Mutating a nanobody against a DUF1653 domain-containing protein

The target is a DUF1653 domain-containing protein from Magnetococcus.

Target sequence: MPPTTVKTGRYRHYKGGTYRVLGMVRHSEDERWMVHYLCEYDNNSAWVRPLHNWLSEPAPGILRFAPLDETMEN

Starting nanobody, numbered sequentially along the chain: QVQLQESGGGLVQAGGSLRLSCAASGSVSSDASMGWYRQAPGKQREFVAISVYGRTGYAGSVKGRFTISRDNAKNTVYLQMNSLEPEDTAVYYCNVGWLRYDYWGQGTQVTVSA

The predicted pose of the binder on its target:
């Protein structure tokens, strides 16, 4: 069952630019969960990255990917 | 293309202060990350401070002593370093992160004597 930790929608990367999460996909060889997303500034190219990387913080208190609605509430 | 020039390093006694500056040439978005890293001899480069989207983050070892600030009109990021300790001795590097790119300065030496 796919994790619900990362919701679909738009995110801002800490180095700028916006991304759109389409959902979660599973790596067929090791079964780990990957975040499936579009890079909006790169002609909506499609990418995956491991869930743990998506959720990581490049610095304490700075999200690698911040939901745009949560960013706007602050 | 972004080019970075650090300044403000030097020799200071423990307990003293220094202010580092990093000027970026070229166009740098106000949404880019700007930050400072440092590398002591024989150690890996470590994170010091970052400024992005009006937020700041600090390594635990410098929190409360160092303050990052930026002047977007001058494309410049600053690091005010107070209460310096010999363990802060390192080459300090400026970093700008924009989209898929990272840009690095040449580094400026900070030496804190006991």
């Amino acid at each position: 069952m796919p994790p619900t930790t990362v919701k679909t929608g738009r995110y801002r990367h800490y180095k700028g630019g916006t991304y759109r999460v389409l959902g979660m996909v599973r790596h067929s060889e090791d079964e780990r969960w990957m975040v499936h997303y579009l890079c909006e500034y790169d002609n909506n190219s499609a990418w995956v990255r491991p869930l743990h990387n998506w959720l990581s913080e490049p610095a304490p208190g700075i999200l690698r990917f911040a939901p745009l609605d949560e960013t706007m509430e602050n | 293309q972004v080019q970075l020039q650090e300044s403000g390093g030097g020799l200071v006694q423990a307990g003293g202060s220094l202010r580092l500056s990093c000027a970026a040439s070229g166009s740098v978005s106000s949404d880019a990350s700007m930050g400072w890293y440092r590398q002591a001899p024989g150690k890996q480069r470590e994170f010091v401070a970052i400024s992005v989207y009006g937020r700041t983050g600090y390594a635990g070892s410098v929190k409360g002593r160092f303050t990052i600030s930026r002047d977007n009109a001058k494309n410049t990021v600053y690091l005010q370093m107070n209460s310096l300790e010999p363990e802060d001795t390192a080459v300090y590097y400026c970093n700008v992160g924009w989209l898929r790119y990272d840009y690095w300065g040449q580094g400026t030496q900070v030496t804190v004597s006991a």

Every structure and binding outcome here comes from computation, and none from measurement.

Design 1 makes D31L in the binder's CDR1 and Y101R in CDR3. D31 grazes target Y14, K15 and G16, and Y101 grazes K15. Is predicted binding better than in the starting design, or not?

Result: Better, yes. Both new side chains still touch only lightly, but binder V52 now rests against target Y14, and binder R100 gains a hydrogen bond to target Y41. The benefit may be indirect, and neither mutation can be credited alone. This design becomes the parent, the best so far, on which further mutations are made.

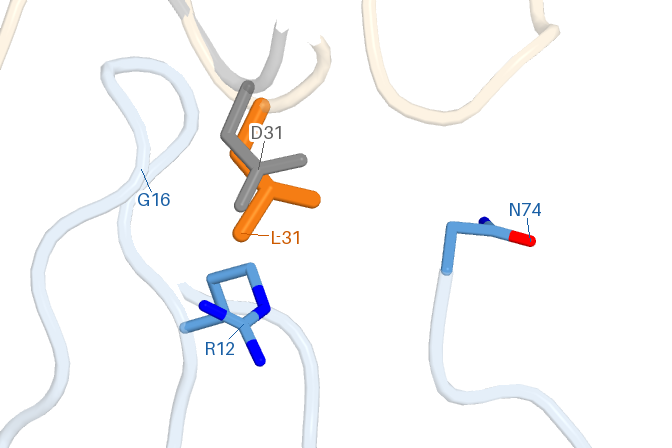
D31L near target R12, G16 and N74, with the old side chain gray, the new one orange and target residues blue. Only one of the repeated predictions is pictured each time, with dashes for its possible hydrogen bonds; the description keeps to bonds found in a majority of the models.

Design 2 combines S33D in CDR1 with G97E in CDR3. S33 lies against target Y14, and G97 brushes target K15. If you were choosing a variant to order, would you expect this one to bind better or worse than the parent?

Result: Far worse; predicted binding drops, and no reliable complex emerges. Larger, charged groups may not fit where two small residues sat, even with a lysine nearby. The parent stays.

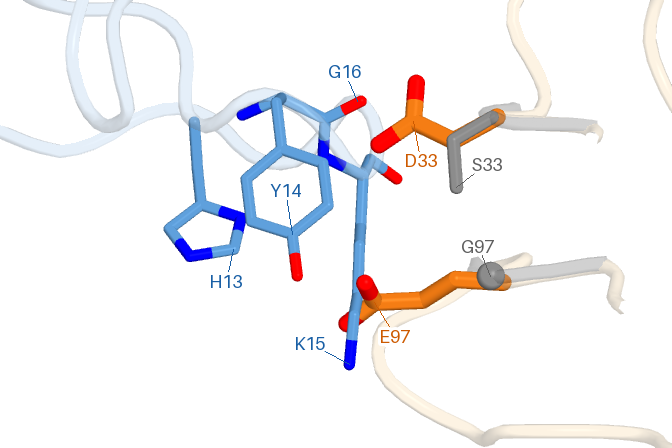
S33D and G97E laid onto the parent's pose, near target Y14 and K15.

Design 3 makes Y53I in CDR2 and L99T in CDR3. Y53 contacts target R12, while L99 leans on target Y41 and shares a backbone hydrogen bond with target K15. Is predicted binding increased, decreased or unchanged?

Result: Essentially unchanged. I53 only skims R12, while T99 preserves both contacts of the leucine, so position 99 seems to tolerate a smaller side chain. Neither mutation is kept.

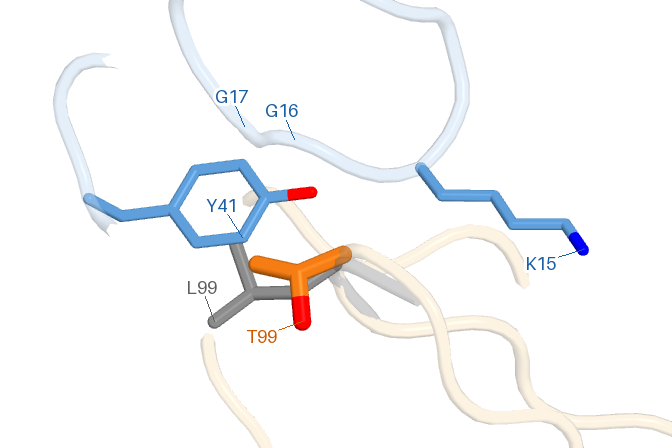
L99T beside target K15, G16 and Y41.

Design 4 makes L31R. Binder L31 lightly touches target R12, Y14, K15 and G16. Does modelled binding improve, or not?

Result: It does not; it is worse. R31 grazes only K15 and G16, and binder V52 loses its packing on Y14. A positive charge is probably unwelcome near the target's R12 and K15. L31 stays.

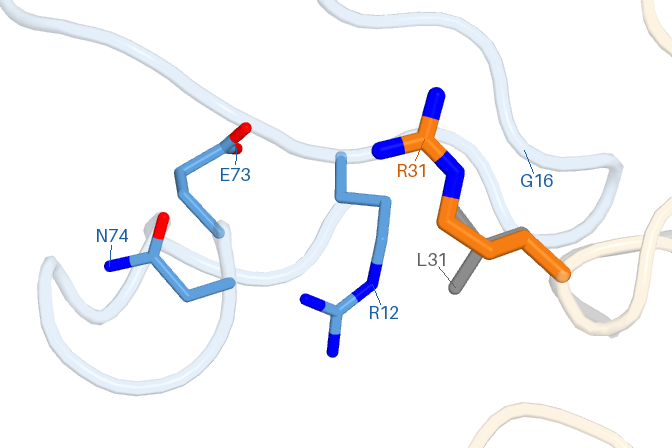
L31R near target R12, G16 and E73.

Design 5 makes W98S and L99I in CDR3. W98 lies against target K15 and G16, and L99 holds target K15 by the backbone and Y41 by the side chain. Would you expect better or worse binding?

Result: Much worse in the prediction, with no dependable pose, so both are dropped. Since threonine, also branched near the backbone, was tolerated at 99, losing the broad tryptophan ring is the likelier cause, though it is not isolated.

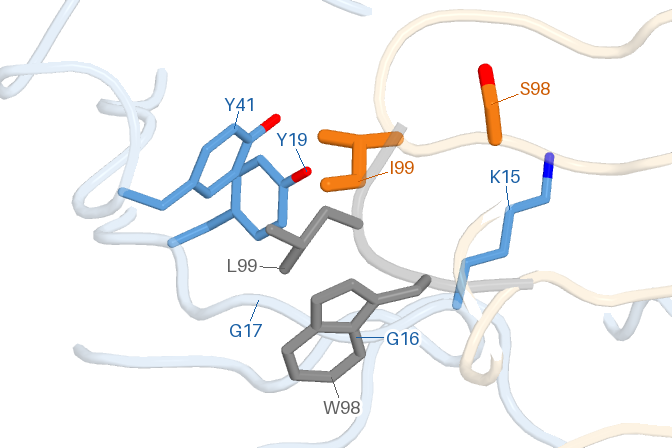
W98S and L99I near target K15, G16 and Y41.

Design 6 makes L31W and S33G in CDR1. L31 skims target R12 and Y14 through G16, and S33 sits against Y14. How would you classify the predicted effect on binding?

Result: Sharply decreased. The binder cannot be placed with confidence, and the parent stands. Glycine removes the side chain that met Y14 and may loosen the loop, but this pair cannot show which mutation is responsible.

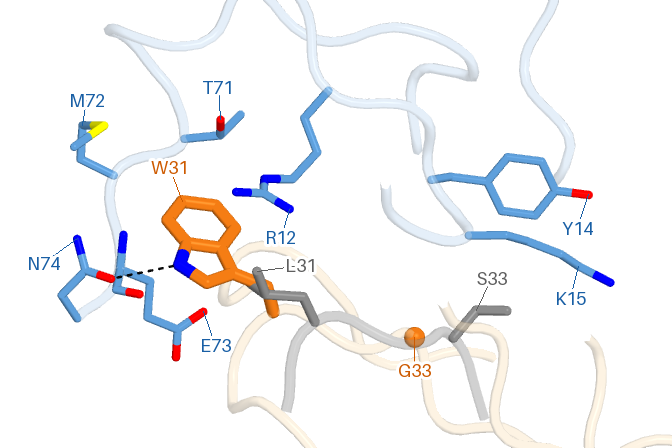
L31W and S33G near target R12, Y14 and M72.

Design 7 makes Y58F in CDR2, where the tyrosine just reaches target P60. Is predicted binding better, or not?

Result: Not better; about the same. F58 brushes P60 in the same way, suggesting that the hydroxyl contributes little. Y58 is retained.

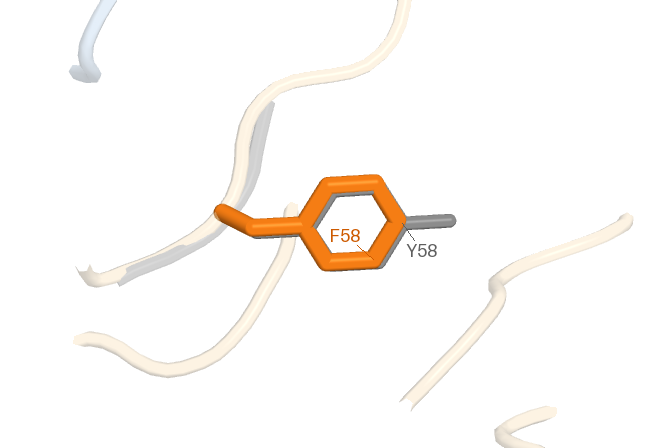
Y58F, with no target residue close enough to be drawn.

Design 8 makes L31Y, replacing the leucine that has only glancing contact with target R12, Y14, K15 and G16. Should this variant bind better or worse than the parent?

Result: Better; predicted binding improves. Y31 packs against R12 and forms a backbone hydrogen bond with G16. An aromatic ring is a good partner for arginine's flat, charged end, which may explain the gain. This is the new parent.

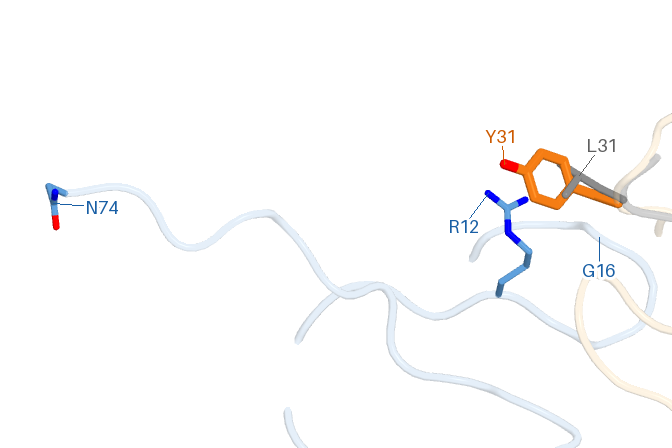
L31Y beside target R12 and G16.

Design 9 makes L99G and R101Y in CDR3. L99 contacts target Y41 and the backbone of target K15, while R101 only grazes K15. Does computed binding rise, fall or hold?

Result: It falls steeply, leaving no trustworthy pose, and neither is kept. The starting design bound in the model with Y101, so suspicion falls on glycine, which offers Y41 no side chain and makes the loop more flexible.

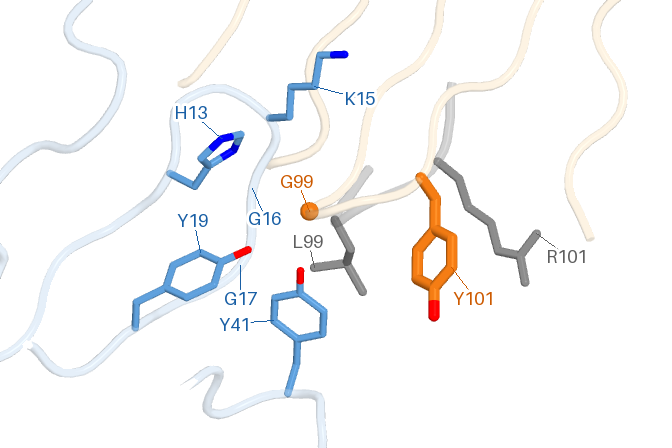
L99G and R101Y near target K15 and Y41.

Design 10 makes I50V in CDR2 and W98L in CDR3. I50 rests on target Y14, and W98 on target G16. Is binding expected to be better, or not?

Result: It is predicted to be far worse, without a reliable complex. Both mutations shrink a contacting side chain, and either could leave a gap. The parent remains.

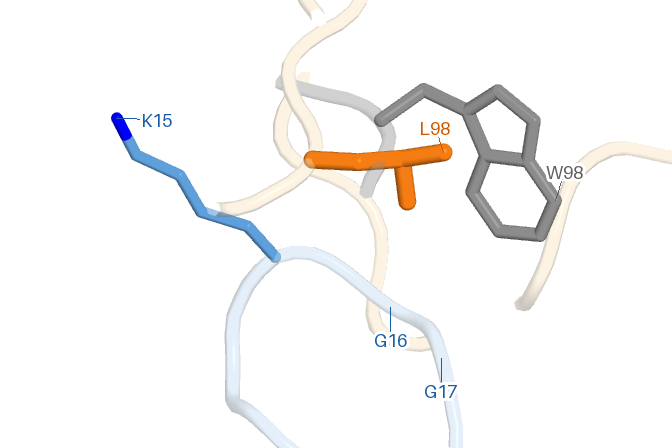
W98L near target K15, G16 and G17.

Design 11 makes I50F alone, at the isoleucine that meets target Y14. Weighing it for an order, would you expect better or worse binding?

Result: Far worse; the prediction yields no convincing pose. A rigid phenyl ring is probably too bulky for the space beside Y14. I50 stays.

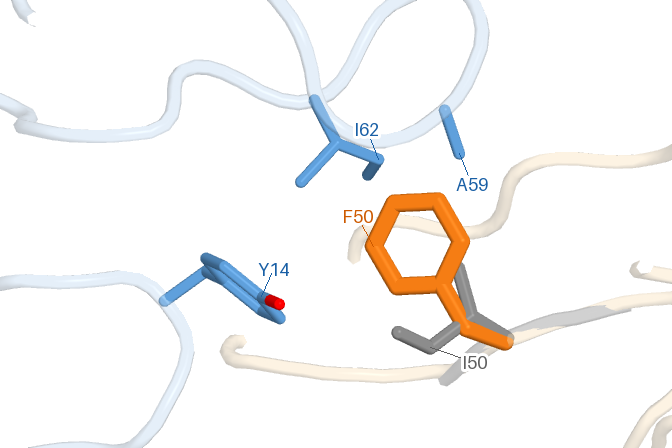
I50F laid onto the parent's pose, near target Y14, A59 and I62.

Design 12 makes Y31L in CDR1 and G57D in CDR2. Y31 contacts target R12 and the G16 backbone, and G57 skims target P60 and I62. Is predicted binding increased, decreased or unchanged?

Result: Greatly decreased, with no credible pose, so both are discarded. Leucine undoes the gain of design 8, but it supported a complex earlier. Aspartate therefore probably adds harm by bringing charge close to two nonpolar residues.

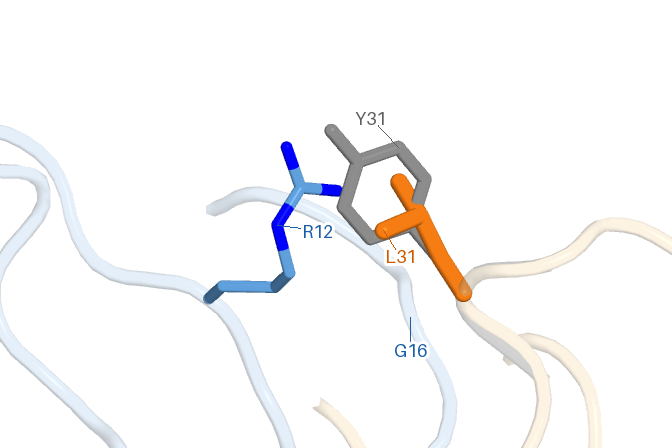
Y31L laid onto the parent's pose, near target R12 and G16.

Design 13 makes S33Y and L99G. In this parent, S33 lightly touches target Y14 and K15, and L99 retains its hold on target K15 and Y41. Does predicted binding improve, or not?

Result: No, it is much worse, and the binder's placement is uncertain. Tyrosine may crowd position 33, while glycine again removes the side chain facing Y41. Either could suffice, and the parent stays.

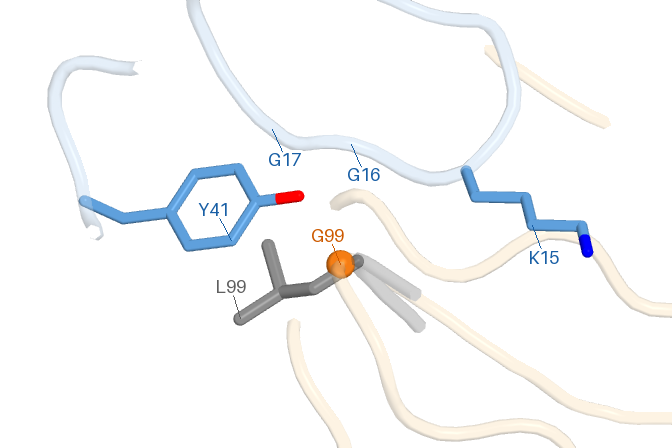
L99G laid onto the parent's pose, near target K15 and Y41.

Design 14 makes Y31Q and R100F. Y31 meets target R12 and G16. R100, in CDR3, packs against target Y41 and W47, hydrogen-bonds to Y41 and forms a salt bridge with target D42. Would you expect better or worse binding?

Result: Far worse; modelled binding drops. Q31 merely grazes Y14 and K15. F100 keeps the packing but loses both polar links. Binder V52 also leaves target Y14, though binder Y53 gains contact with target R12 and Y14, and binder L99 with target G16. The added packing apparently cannot offset the losses, and neither mutation is kept.

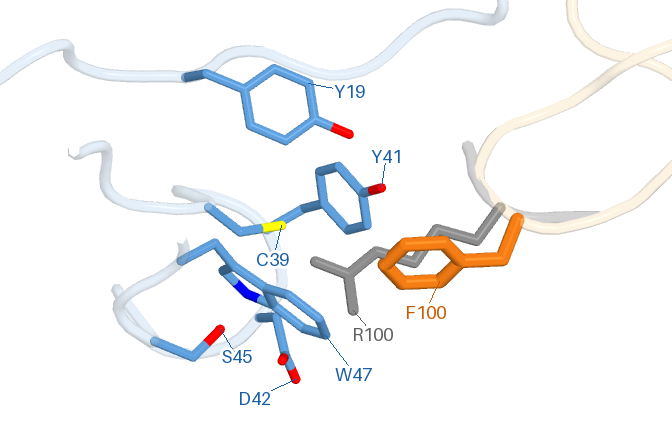
R100F beside target Y41, D42 and W47.

Design 15 makes G97T and R100K in CDR3. G97 brushes target K15, and R100 engages target Y41, D42 and W47. How would you classify the computed effect on binding?

Result: Strongly decreased, with no reliable pose. Lysine keeps the charge but lacks arginine's flat group of hydrogen-bond donors, and threonine may crowd the glycine's place. The two effects cannot be separated, and the parent stands.

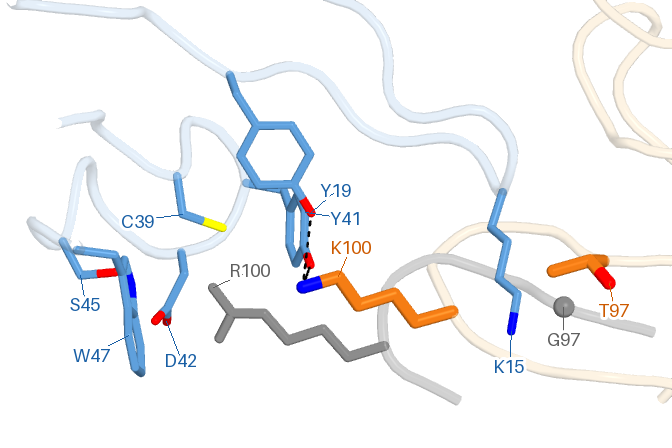
G97T and R100K near target K15, Y41 and D42.

Design 16 makes I50L and R101D. Binder I50 rests on target Y14, and binder R101 just reaches target K15. Is predicted binding better, or not?

Result: Better, yes. L50 touches Y14 and also target P58, A59 and I62, so leucine's shape seems to suit this nonpolar patch. D101 still only grazes K15; its negative charge may help, but no salt bridge appears. Both pass into the new parent, with their shares of the gain unknown.

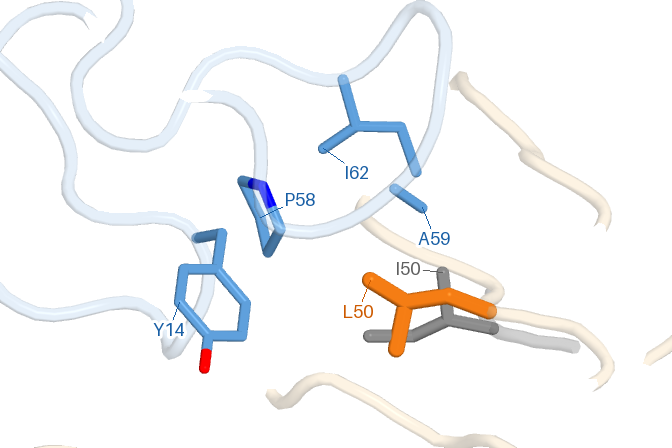
I50L among target Y14, P58, A59 and I62.

Design 17 makes W98Y and L99F. W98 covers target G16, and L99 contacts target Y41 and the K15 backbone. Should it bind better or worse than the parent?

Result: Worse; predicted binding drops. F99 keeps the leucine's contacts and adds target G16 and G17, but Y98 only skims K15. Tryptophan's larger ring may cover the exposed backbone at G16 better. Both are dropped.

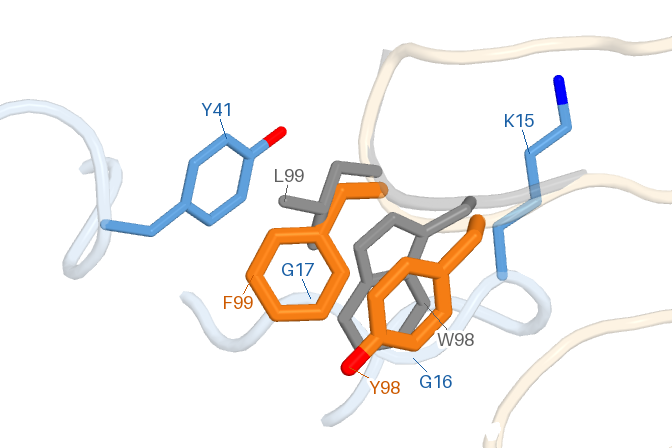
W98Y and L99F near target K15, G16, G17 and Y41.

Design 18 makes Y31W in CDR1 and V52T in CDR2. Y31 contacts target R12 and the G16 backbone, and V52 lies against target Y14 and I62. Is modelled binding increased, decreased or unchanged?

Result: Increased. W31 keeps R12 and gives up the G16 bond, but reaches T71, M72 and E73 in the target's tail. Binder S30 now hydrogen-bonds to target E73 and N74. T52, shaped much like valine, keeps its packing and adds a hydrogen bond to the Y14 backbone, although binder L50 loses Y14. Either mutation could drive the gain, and both enter the new parent. The result also points to S33G as the likelier problem in design 6.

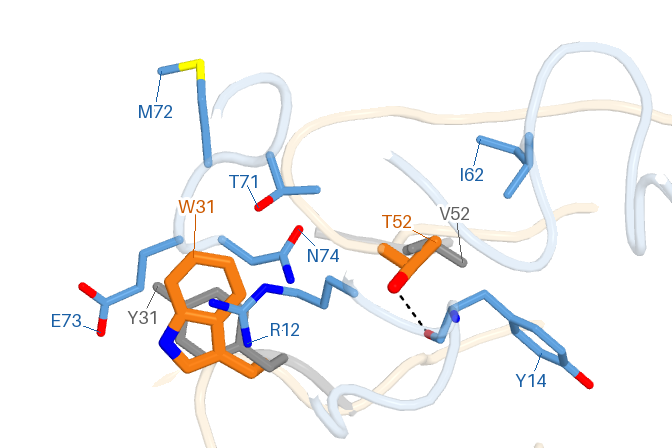
Y31W and V52T near target R12, Y14, I62 and the tail from T71 to N74.

Design 19 makes S33F, where the binder's serine sits against target Y14. Is predicted binding better, or not?

Result: It is far worse. F33 contacts target Y14 and K15, while binder Y53 loses its packing on target I62. The ring may push neighbouring loops out of place, though the contacts alone do not explain so large a drop. S33 stays.

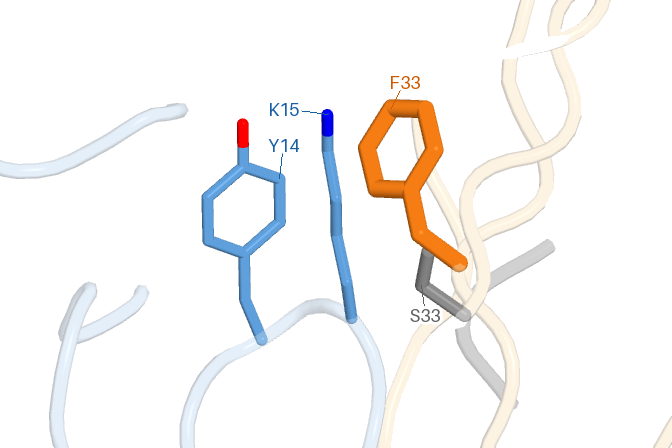
S33F beside target Y14 and K15.

The best overall is design 18, which differs from the start by D31W, I50L, V52T and Y101D. It has a confidently modelled interface and is predicted to bind far better than the starting nanobody.

Final sequence: QVQLQESGGGLVQAGGSLRLSCAASGSVSSWASMGWYRQAPGKQREFVALSTYGRTGYAGSVKGRFTISRDNAKNTVYLQMNSLEPEDTAVYYCNVGWLRDDYWGQGTQVTVSA

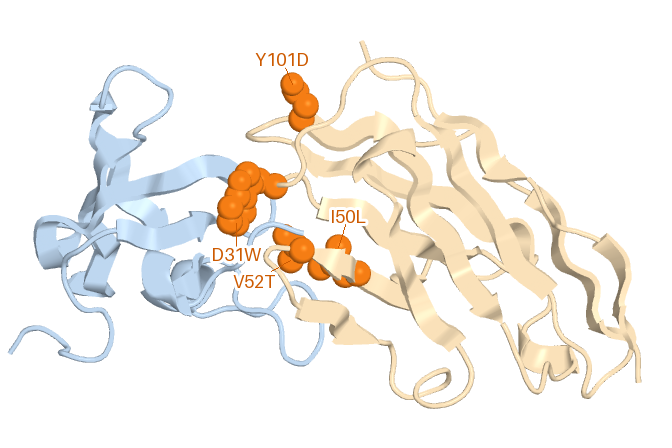
The whole final complex, with the target pale blue, the binder pale orange and side chains that differ from the start as orange spheres.

The predictions favor a binder that surrounds the target's Y14 to G16 loop. Binder S33 and T52 meet Y14, with threonine supplying both packing and a hydrogen bond. In CDR3, the favored residues are tryptophan at 98 over target G16, a side chain such as leucine or threonine at 99 against target Y41, arginine at 100 for target D42, and the untested aspartate at 102 for target K15.

On the flanks, the predictions favor a large aromatic at binder position 31 against target R12, and leucine at 50 against target P58, A59 and I62. Binder S30, W31, Y53 and G54 also engage the target's tail, T71 to N74, in the final model. Positions 58 and 101 touch only lightly and appear more tolerant.

The clearest things to avoid, each predicted to weaken binding on its own, are arginine at binder position 31 and phenylalanine at 33 or 50. Evidence from paired mutations also argues against other replacements of S33, any loss of W98 or R100, glycine at 99, and added side chains at G57 or G97.